Engineer: How does a small helical binder grip a site made mostly of loops, where greasy side chains and exposed backbone lie among charges of both signs? The target is a restriction endonuclease type IV Mrr domain-containing protein from Nitrososphaerota, possibly just one domain of it, and the binder has 63 residues.

Target sequence: MDSSISIPDEHKGLVRKLMEHFESMGLIVTCACSGYVDCEKVKIFEPDVRARDVNQELDYIGEAKTCGNINNQYTKQQFQEFANKVMTSGKSIGKDVPFYIIISKGCESELHQVLIELGLENRKNIHII

Starting binder: NYTPEEKNRIIAKIAVAVLRKLGFNPELIDRSSFKKVLKKVKKAVKKNGFKSVEKEYKEALAQ

The two are predicted to dock like this:
């Protein structure tokens, strides 16, 4: 019996909360990990959730991180790619793609430290929920 | 005549078209590359006028 069987459940719970957050904003969730329609990758990284503002034709990217998964090189590369997406078509062409990060409670300081290290701490398109 | 918002969208389309011509995949265009080209397109608009720049890129804008 693997005592870590809750890691997939914790991440899945965060993804569901992220989907609900996007829906509460009036967005249409277009894909999510964990058996829904798989999201198209950004370079080599698959976002946990994508959503869209249909009226503005603006894409949203969301990523869920448990605390043990915040401060590592994979996550740092992933954040750089997702934070730096811009719209290349539609009414919102040229706008930064909003990037939403949801994390487990208690690791907010670690997330902020990682964003500072990456030079992303003042990016207006990044939203932590 | 275009609104300011419409002009901004056209200028952004030109920037994307320039990046496509340089071989960038539109789905992989990053913020830094986009802003550098956008700045150059805006300078060209200021120097030569919006209609001149739009005419220069008319085929790229039509795809």
């Amino acid at each position: 019996m693997d005592s870590s069987i809750s890691i997939p459940d914790e991440h899945k719970g965060l993804v569901r909360k992220l989907m609900e957050h996007f829906e509460s904003m009036g967005l249409i969730v277009t894909c999510a990990c964990s058996g829904y329609v798989d999201c198209e990758k950004v370079k080599i990284f698959e976002p946990d959730v994508r959503a869209r503002d249909v009226n503005q034709e603006l894409d949203y990217i969301g990523e869920a991180k448990t605390c043990g998964n915040i401060n590592n090189q994979y996550t740092k590369q992933q954040f750089q790619e997702f934070a730096n997406k811009v719209m290349t078509s539609g009414k919102s062409i040229g706008k930064d793609v909003p990037f939403y990060i949801i994390i487990s409670k208690g690791c907010e300081s670690e997330l902020h430290q990682v964003l500072i290290e990456l030079g992303l701490e003042n990016r207006k398109n990044i939203h932590i929920i | 005549n275009y609104t300011p918002e419409e002009k901004n969208r056209i200028i952004a389309k030109i920037a994307v078209a320039v990046l496509r011509k340089l071989g960038f995949n539109p789905e992989l265009i990053d913020r830094s590359s986009f802003k550098k080209v956008l700045k150059k397109v805006k300078k060209a608009v200021k120097k030569n006028g919006f209609k001149s720049v739009e005419k220069e890129y008319k085929e790229a804008l039509a795809q």

Analyst: It has to cover the nonpolar patches while satisfying the polar groups around them. All structures and binding outcomes here are computational estimates, and none has been measured. At the start, the binder's first helix lays R9, A12, K13 and V16 against target I93. A binder loop passes target T88, and the second helix brings R31 and F34 to target V86.

Engineer: What does N to Q at position 8, in the first helix, do?

Analyst: It is predicted to be tolerated. Neither amide makes steady contact with the target, so the extra methylene has little to act on. The starting design remains the current lead.

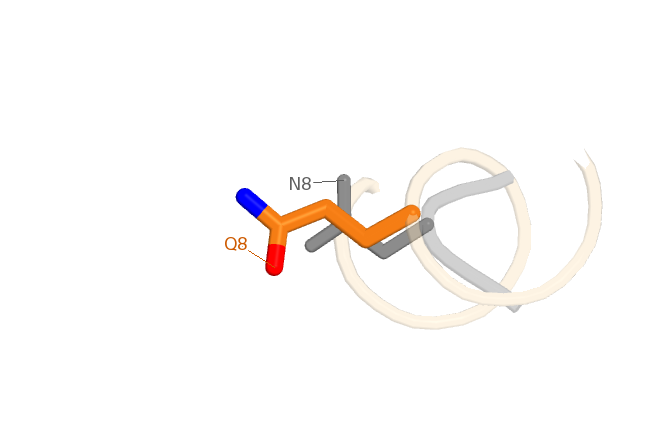
N to Q at position 8, with no target residue near enough to draw; close-ups show old side chains in gray, new ones in orange and target residues in blue. Throughout, dashed lines are the polar contacts of just the one model drawn; the text goes by what most predictions agree on, which may be fewer bonds.

Engineer: Take V to D at position 16, in the first helix, with R to K at position 31, in the second.

Analyst: That is a large predicted loss, with no reliable bound arrangement. V16 normally rests against target T88 and I93, where a carboxylate would probably be costly to bury. R31 normally forms a salt bridge with target D96. This mutant cannot separate the two effects.

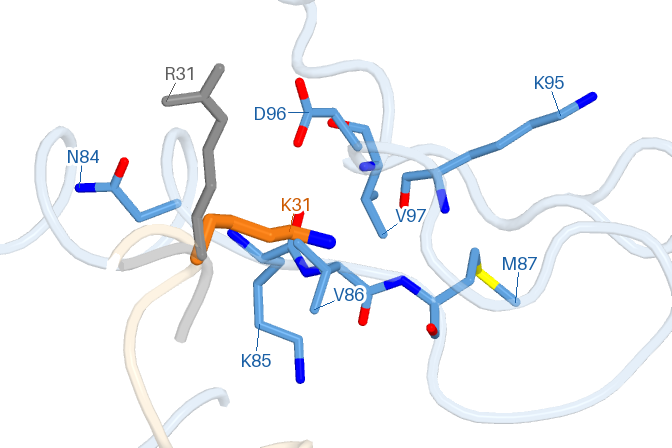
R to K at position 31, overlaid on the earlier pose, with target residues including N84, V86 and D96.

Engineer: And K to M at position 13 with V to Y at position 16, both in the first helix?

Analyst: The mutant is a much poorer predicted binder, and its placement is uncertain. Both original residues lean on target I93. Methionine removes a charge, while tyrosine may be too bulky for valine's space, but either could be responsible.

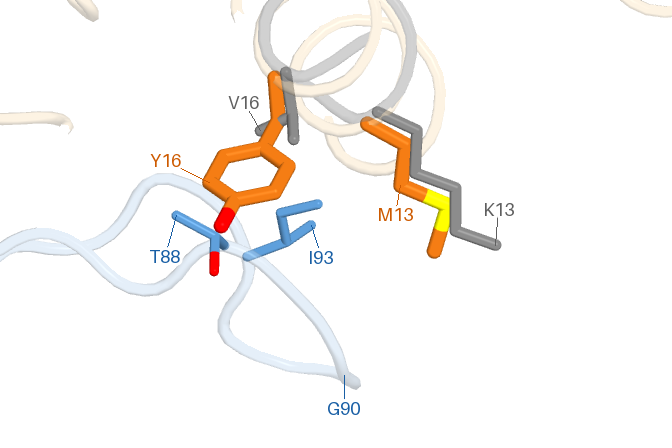
V to Y at position 16 and K to M at position 13, overlaid on the earlier pose beside target T88, G90 and I93.

Engineer: What about R to K at position 31 alone?

Analyst: It is predicted to be severely damaging. Lysine keeps the backbone hydrogen bond to target N84, the D96 salt bridge and the packing on N84, V86 and D96, but no longer packs against R123. Binder E27 even gains bonds to target R50 and T88, and binder L28 meets K85. The contacts hardly explain so large a drop. Perhaps arginine's broad, flat guanidinium fits here in a way that a compact ammonium group cannot.

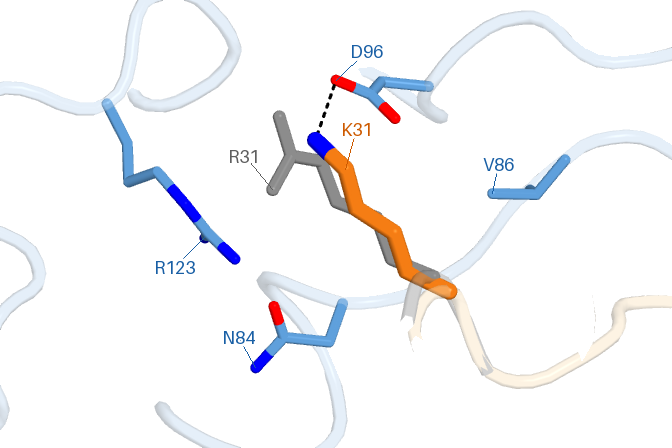
R to K at position 31, with target N84, V86, D96 and R123.

Engineer: Suppose we combine R to T at position 9, in the first helix, and I to T at position 29, in the loop.

Analyst: The pair gives a large predicted loss. R9 lies against target K91 and I93, which threonine only grazes. I29 covers target T88, and its replacement has no steady contact. Both remove hydrocarbon from the interface, a plausible cause, though their shares are unknown.

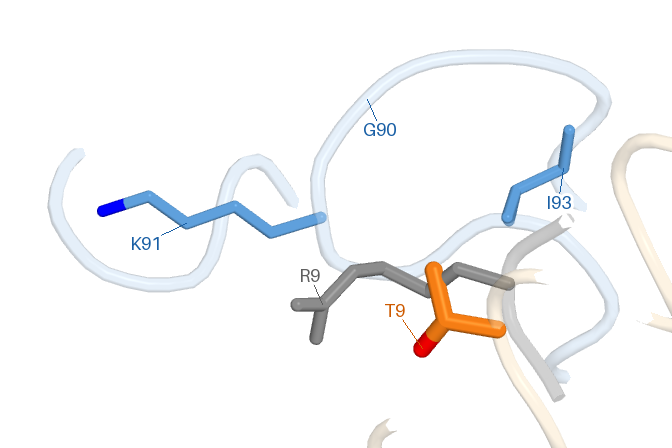
R to T at position 9, with target G90, K91 and I93.

Engineer: How does D to G at position 30, at the end of that loop, fare?

Analyst: It makes a far poorer predicted binder, with no dependable docking. D30 only brushes target N84 and V86, so lost contact explains little. Aspartate often caps the start of a helix, and it may steady the backbone leading into R31, which glycine would loosen.

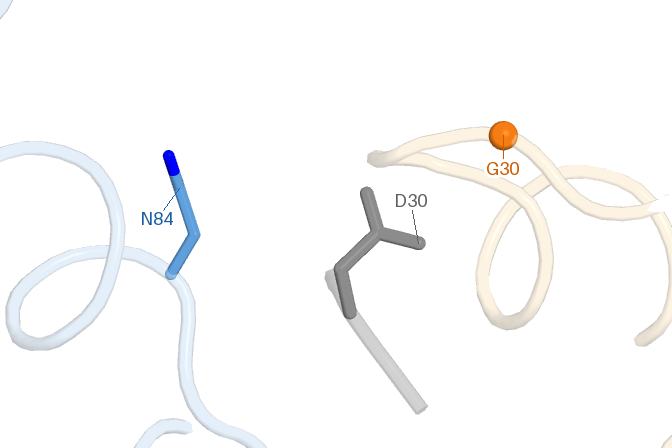
D to G at position 30, overlaid on the earlier pose near target N84.

Engineer: Consider K to Y at position 13 with V to Q at position 16.

Analyst: This is predicted to be very damaging, and the binder finds no convincing position. The original contacts with target I93 and T88 would have to accommodate a ring and a polar amide. A small nonpolar residue seems to suit position 16, but all its replacements have come with a second substitution.

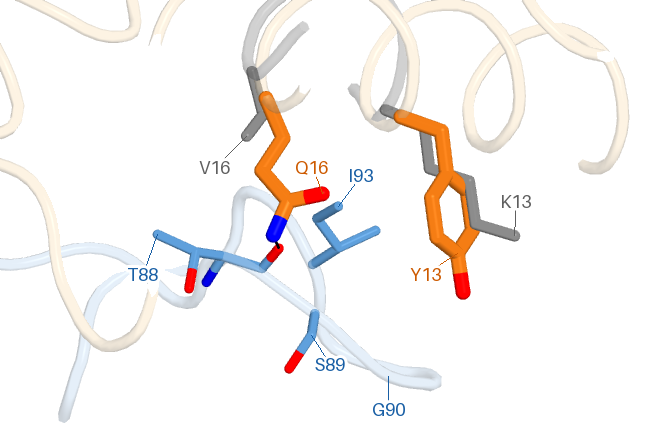
V to Q at position 16 and K to Y at position 13, with target T88, S89, G90 and I93.

Engineer: What happens with E to M at position 27, in the loop, and R to E at position 31?

Analyst: A large predicted loss follows, without a trustworthy complex. E27 merely skims target K85 in the current lead. Glutamate at 31 would turn the salt bridge with target D96 into a repulsion, making it the likelier cause, although it is not isolated.

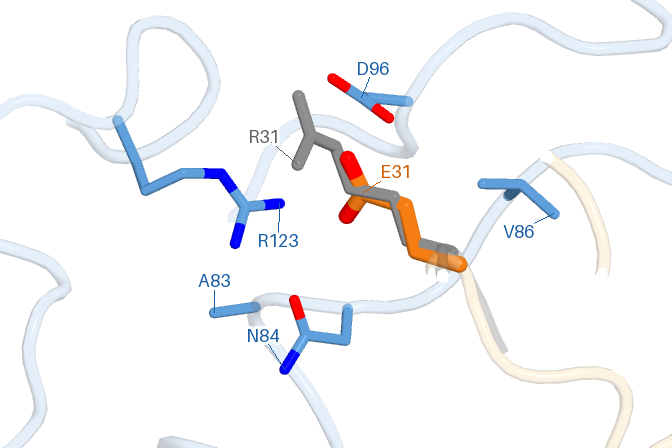
R to E at position 31, overlaid on the earlier pose, with target N84, V86, D96 and R123.

Engineer: And K to E at position 43, in the second helix?

Analyst: Predicted binding is essentially unchanged. Neither side chain engages the target steadily, which probably explains why reversing this charge matters so little. The starting design is still the current lead.

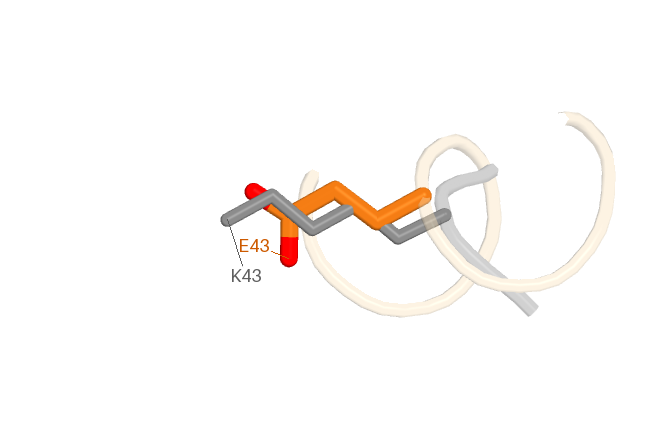
K to E at position 43, with no target residue close enough to show.

Engineer: Take A to Q at position 12, in the first helix, with L to T at position 28, in the loop.

Analyst: That mutant is a poorer predicted binder. Glutamine still meets target I93, as alanine does, but binder R9 leaves target K91. Threonine also gives up leucine's contact with target K43. Crowding on the helix or lost nonpolar surface in the loop could account for it.

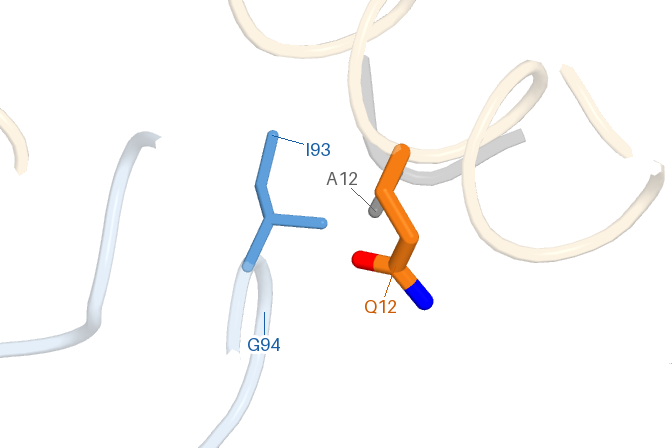
A to Q at position 12, with target I93 and G94.

Engineer: What of F to E at position 24, in the loop, and K to E at position 55, in the third helix?

Analyst: Together they give a predicted gain and become the current lead. Neither position holds a target contact before or after. Instead, binder E27 gains a salt bridge with target R50 and a backbone hydrogen bond to T88, while approaching the like charge of D59. The loop may settle differently, or the added negative charge may suit this lysine-bearing surface. Neither substitution can be credited alone, and the same E27 bonds appear in the poorer K31 mutant, so they are no guarantee.

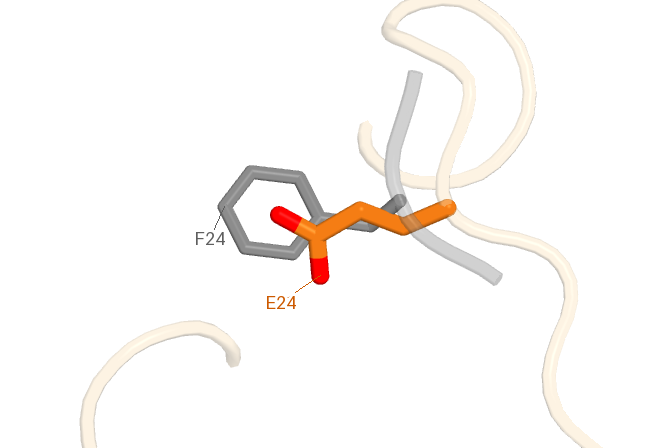
F to E at position 24, with no target residue within drawing range.

Engineer: On that background, what does D to P at position 30 do?

Analyst: It is predicted to be damaging. Both residues make only glancing contact with target N84 and K85, so the contacts offer no explanation. Proline, like glycine, lacks a capping side chain, which fits a structural role for aspartate.

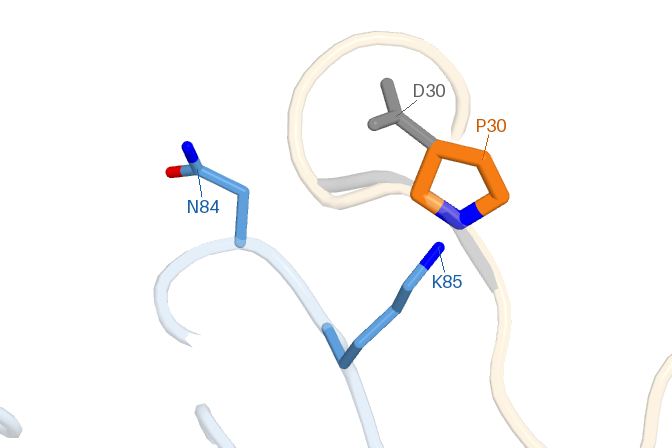
D to P at position 30, with target N84 and K85.

Engineer: And R to A at position 31?

Analyst: The predicted loss is large. Alanine retains the backbone hydrogen bond and packing with target N84, but loses V86, R123 and the D96 salt bridge. Taken with the lysine result, this suggests that the site needs arginine's reach and shape as well as its charge, despite the nearby positive R123.

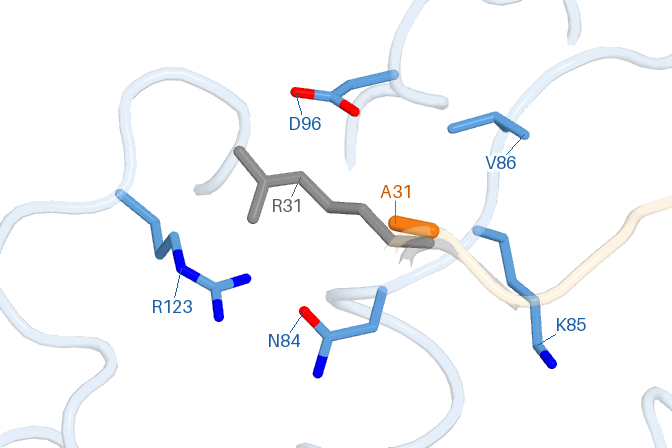
R to A at position 31, with target N84, K85, V86, D96 and R123.

Engineer: How about A to L at position 12?

Analyst: Leucine makes a poorer predicted binder. It still touches target I93, and binder R20 gains a hydrogen bond to T88, but R9 loses both K91 and I93. As with glutamine, a larger side chain may prop this end of the helix away from the target.

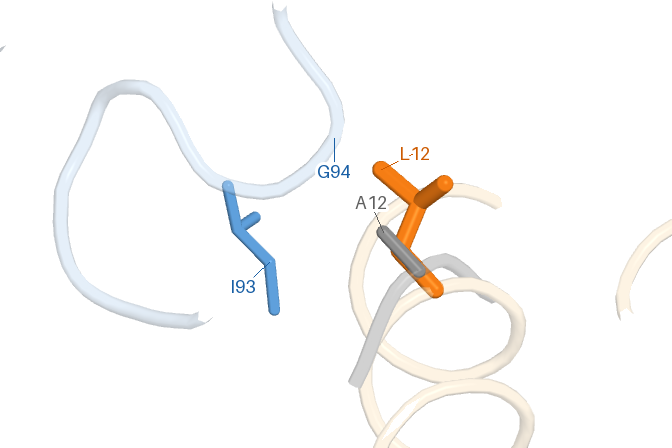
A to L at position 12, with target I93 and G94.

Engineer: What comes of P to D at position 26, in the loop?

Analyst: It is predicted to be advantageous and joins E24 and E55 in the current lead. Proline grazes target T88, whereas aspartate has no steady partner, so direct contact does not explain the gain. A freer backbone or the extra negative charge might help.

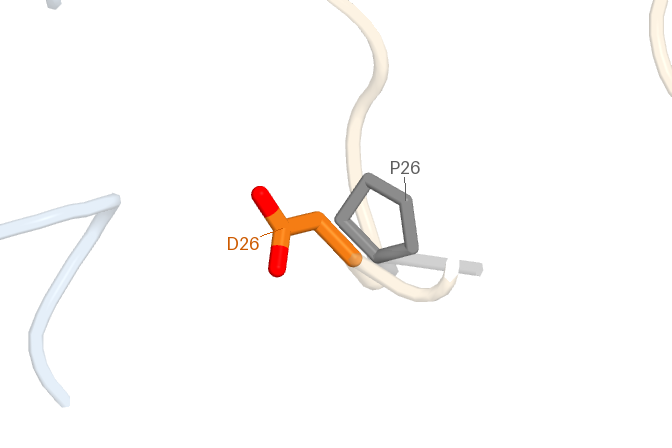
P to D at position 26, with no target residue near enough to appear.

Engineer: And E to Q at position 5, in the first helix?

Analyst: The prediction is about level, so the current lead stands. Neither residue has a stable target contact. Binder R9 loses target K91 here too, suggesting that this contact alone is dispensable.

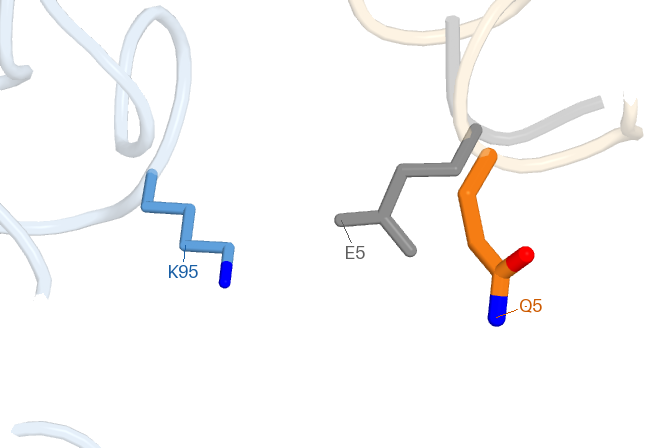
E to Q at position 5, with target K95.

Engineer: Consider E to R at position 27, in the loop, with F to Y at position 34, in the second helix.

Analyst: The pair is predicted to be tolerated, but is not carried forward. Glutamate pairs with target R50 and sits near D59. Arginine swaps those roles, pairing with D59 beside R50, and keeps the backbone hydrogen bond to T88. Each charge thus meets one attraction and one repulsion, which may explain the tie. Tyrosine preserves phenylalanine's packing on target V86 and G94.

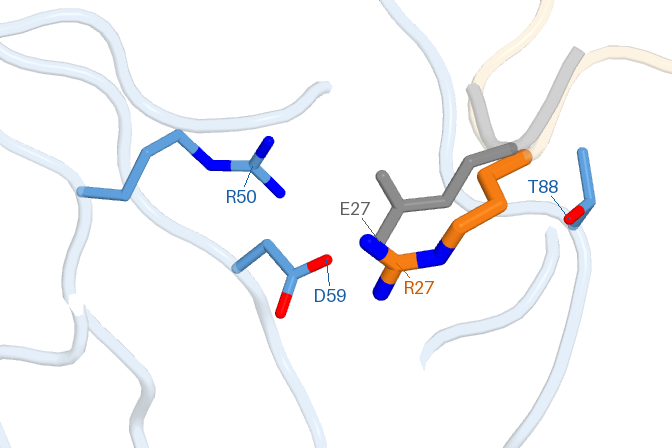
E to R at position 27, with target R50, D59 and T88.

Engineer: What about E to Q at position 27 with I to E at position 29?

Analyst: They bring a large predicted loss, and no bound pose is well supported. Glutamine cannot form the salt bridge with target R50. I29 hydrogen-bonds to target V86 backbone to backbone and covers T88, so glutamate would put a charge where hydrocarbon sits. Either substitution, or both, may be the cause.

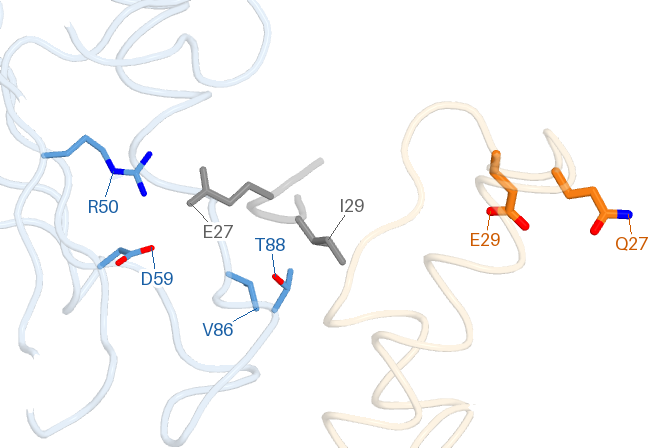
E to Q at position 27 and I to E at position 29, overlaid on the earlier pose, with target R50, D59, V86 and T88.

Engineer: Which design comes out best overall?

Analyst: The one carrying F to E at position 24, P to D at position 26 and K to E at position 55. It is a far better predicted binder than the start, with a confidently modelled interface.

Final binder: NYTPEEKNRIIAKIAVAVLRKLGENDELIDRSSFKKVLKKVKKAVKKNGFKSVEEEYKEALAQ

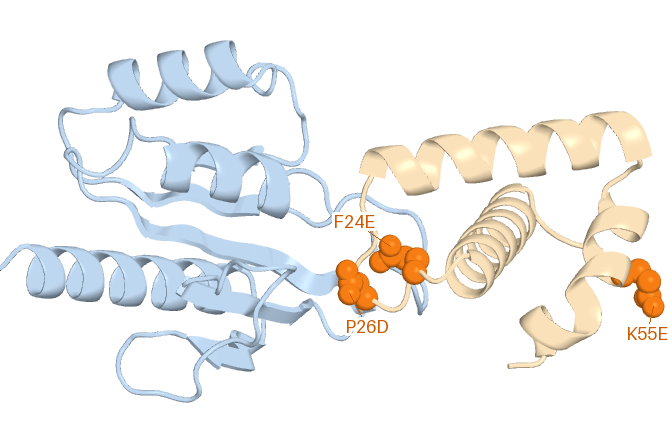
The whole final complex, with the target pale blue, the binder pale orange and side chains that differ from the start as orange spheres.

Engineer: So what does this target want from a binder?

Analyst: The predictions favor arginine at binder position 31, against target N84, V86, D96 and R123, with aspartate just before it. Around target I93, they favor a small A12 and, on evidence from paired substitutions, keeping V16 and the long side chains of R9 and K13. Binder R20 adds a hydrogen bond to target T88.

In the binder's loop, the best model has nonpolar L28 against target K85, M87 and V97, and I29 over T88, with backbone hydrogen bonds from positions 27 and 29. Position 27 appears to accept either charge, and position 34 either aromatic ring tried. Acidic residues are favored at 26 and jointly at 24 and 55, though none holds the target directly.

The predictions argue against replacing R31, even with lysine, against glycine or proline at 30, and against bulk at 12. More tentatively, they discourage polar residues at 16 and 29 and a large ring at 16.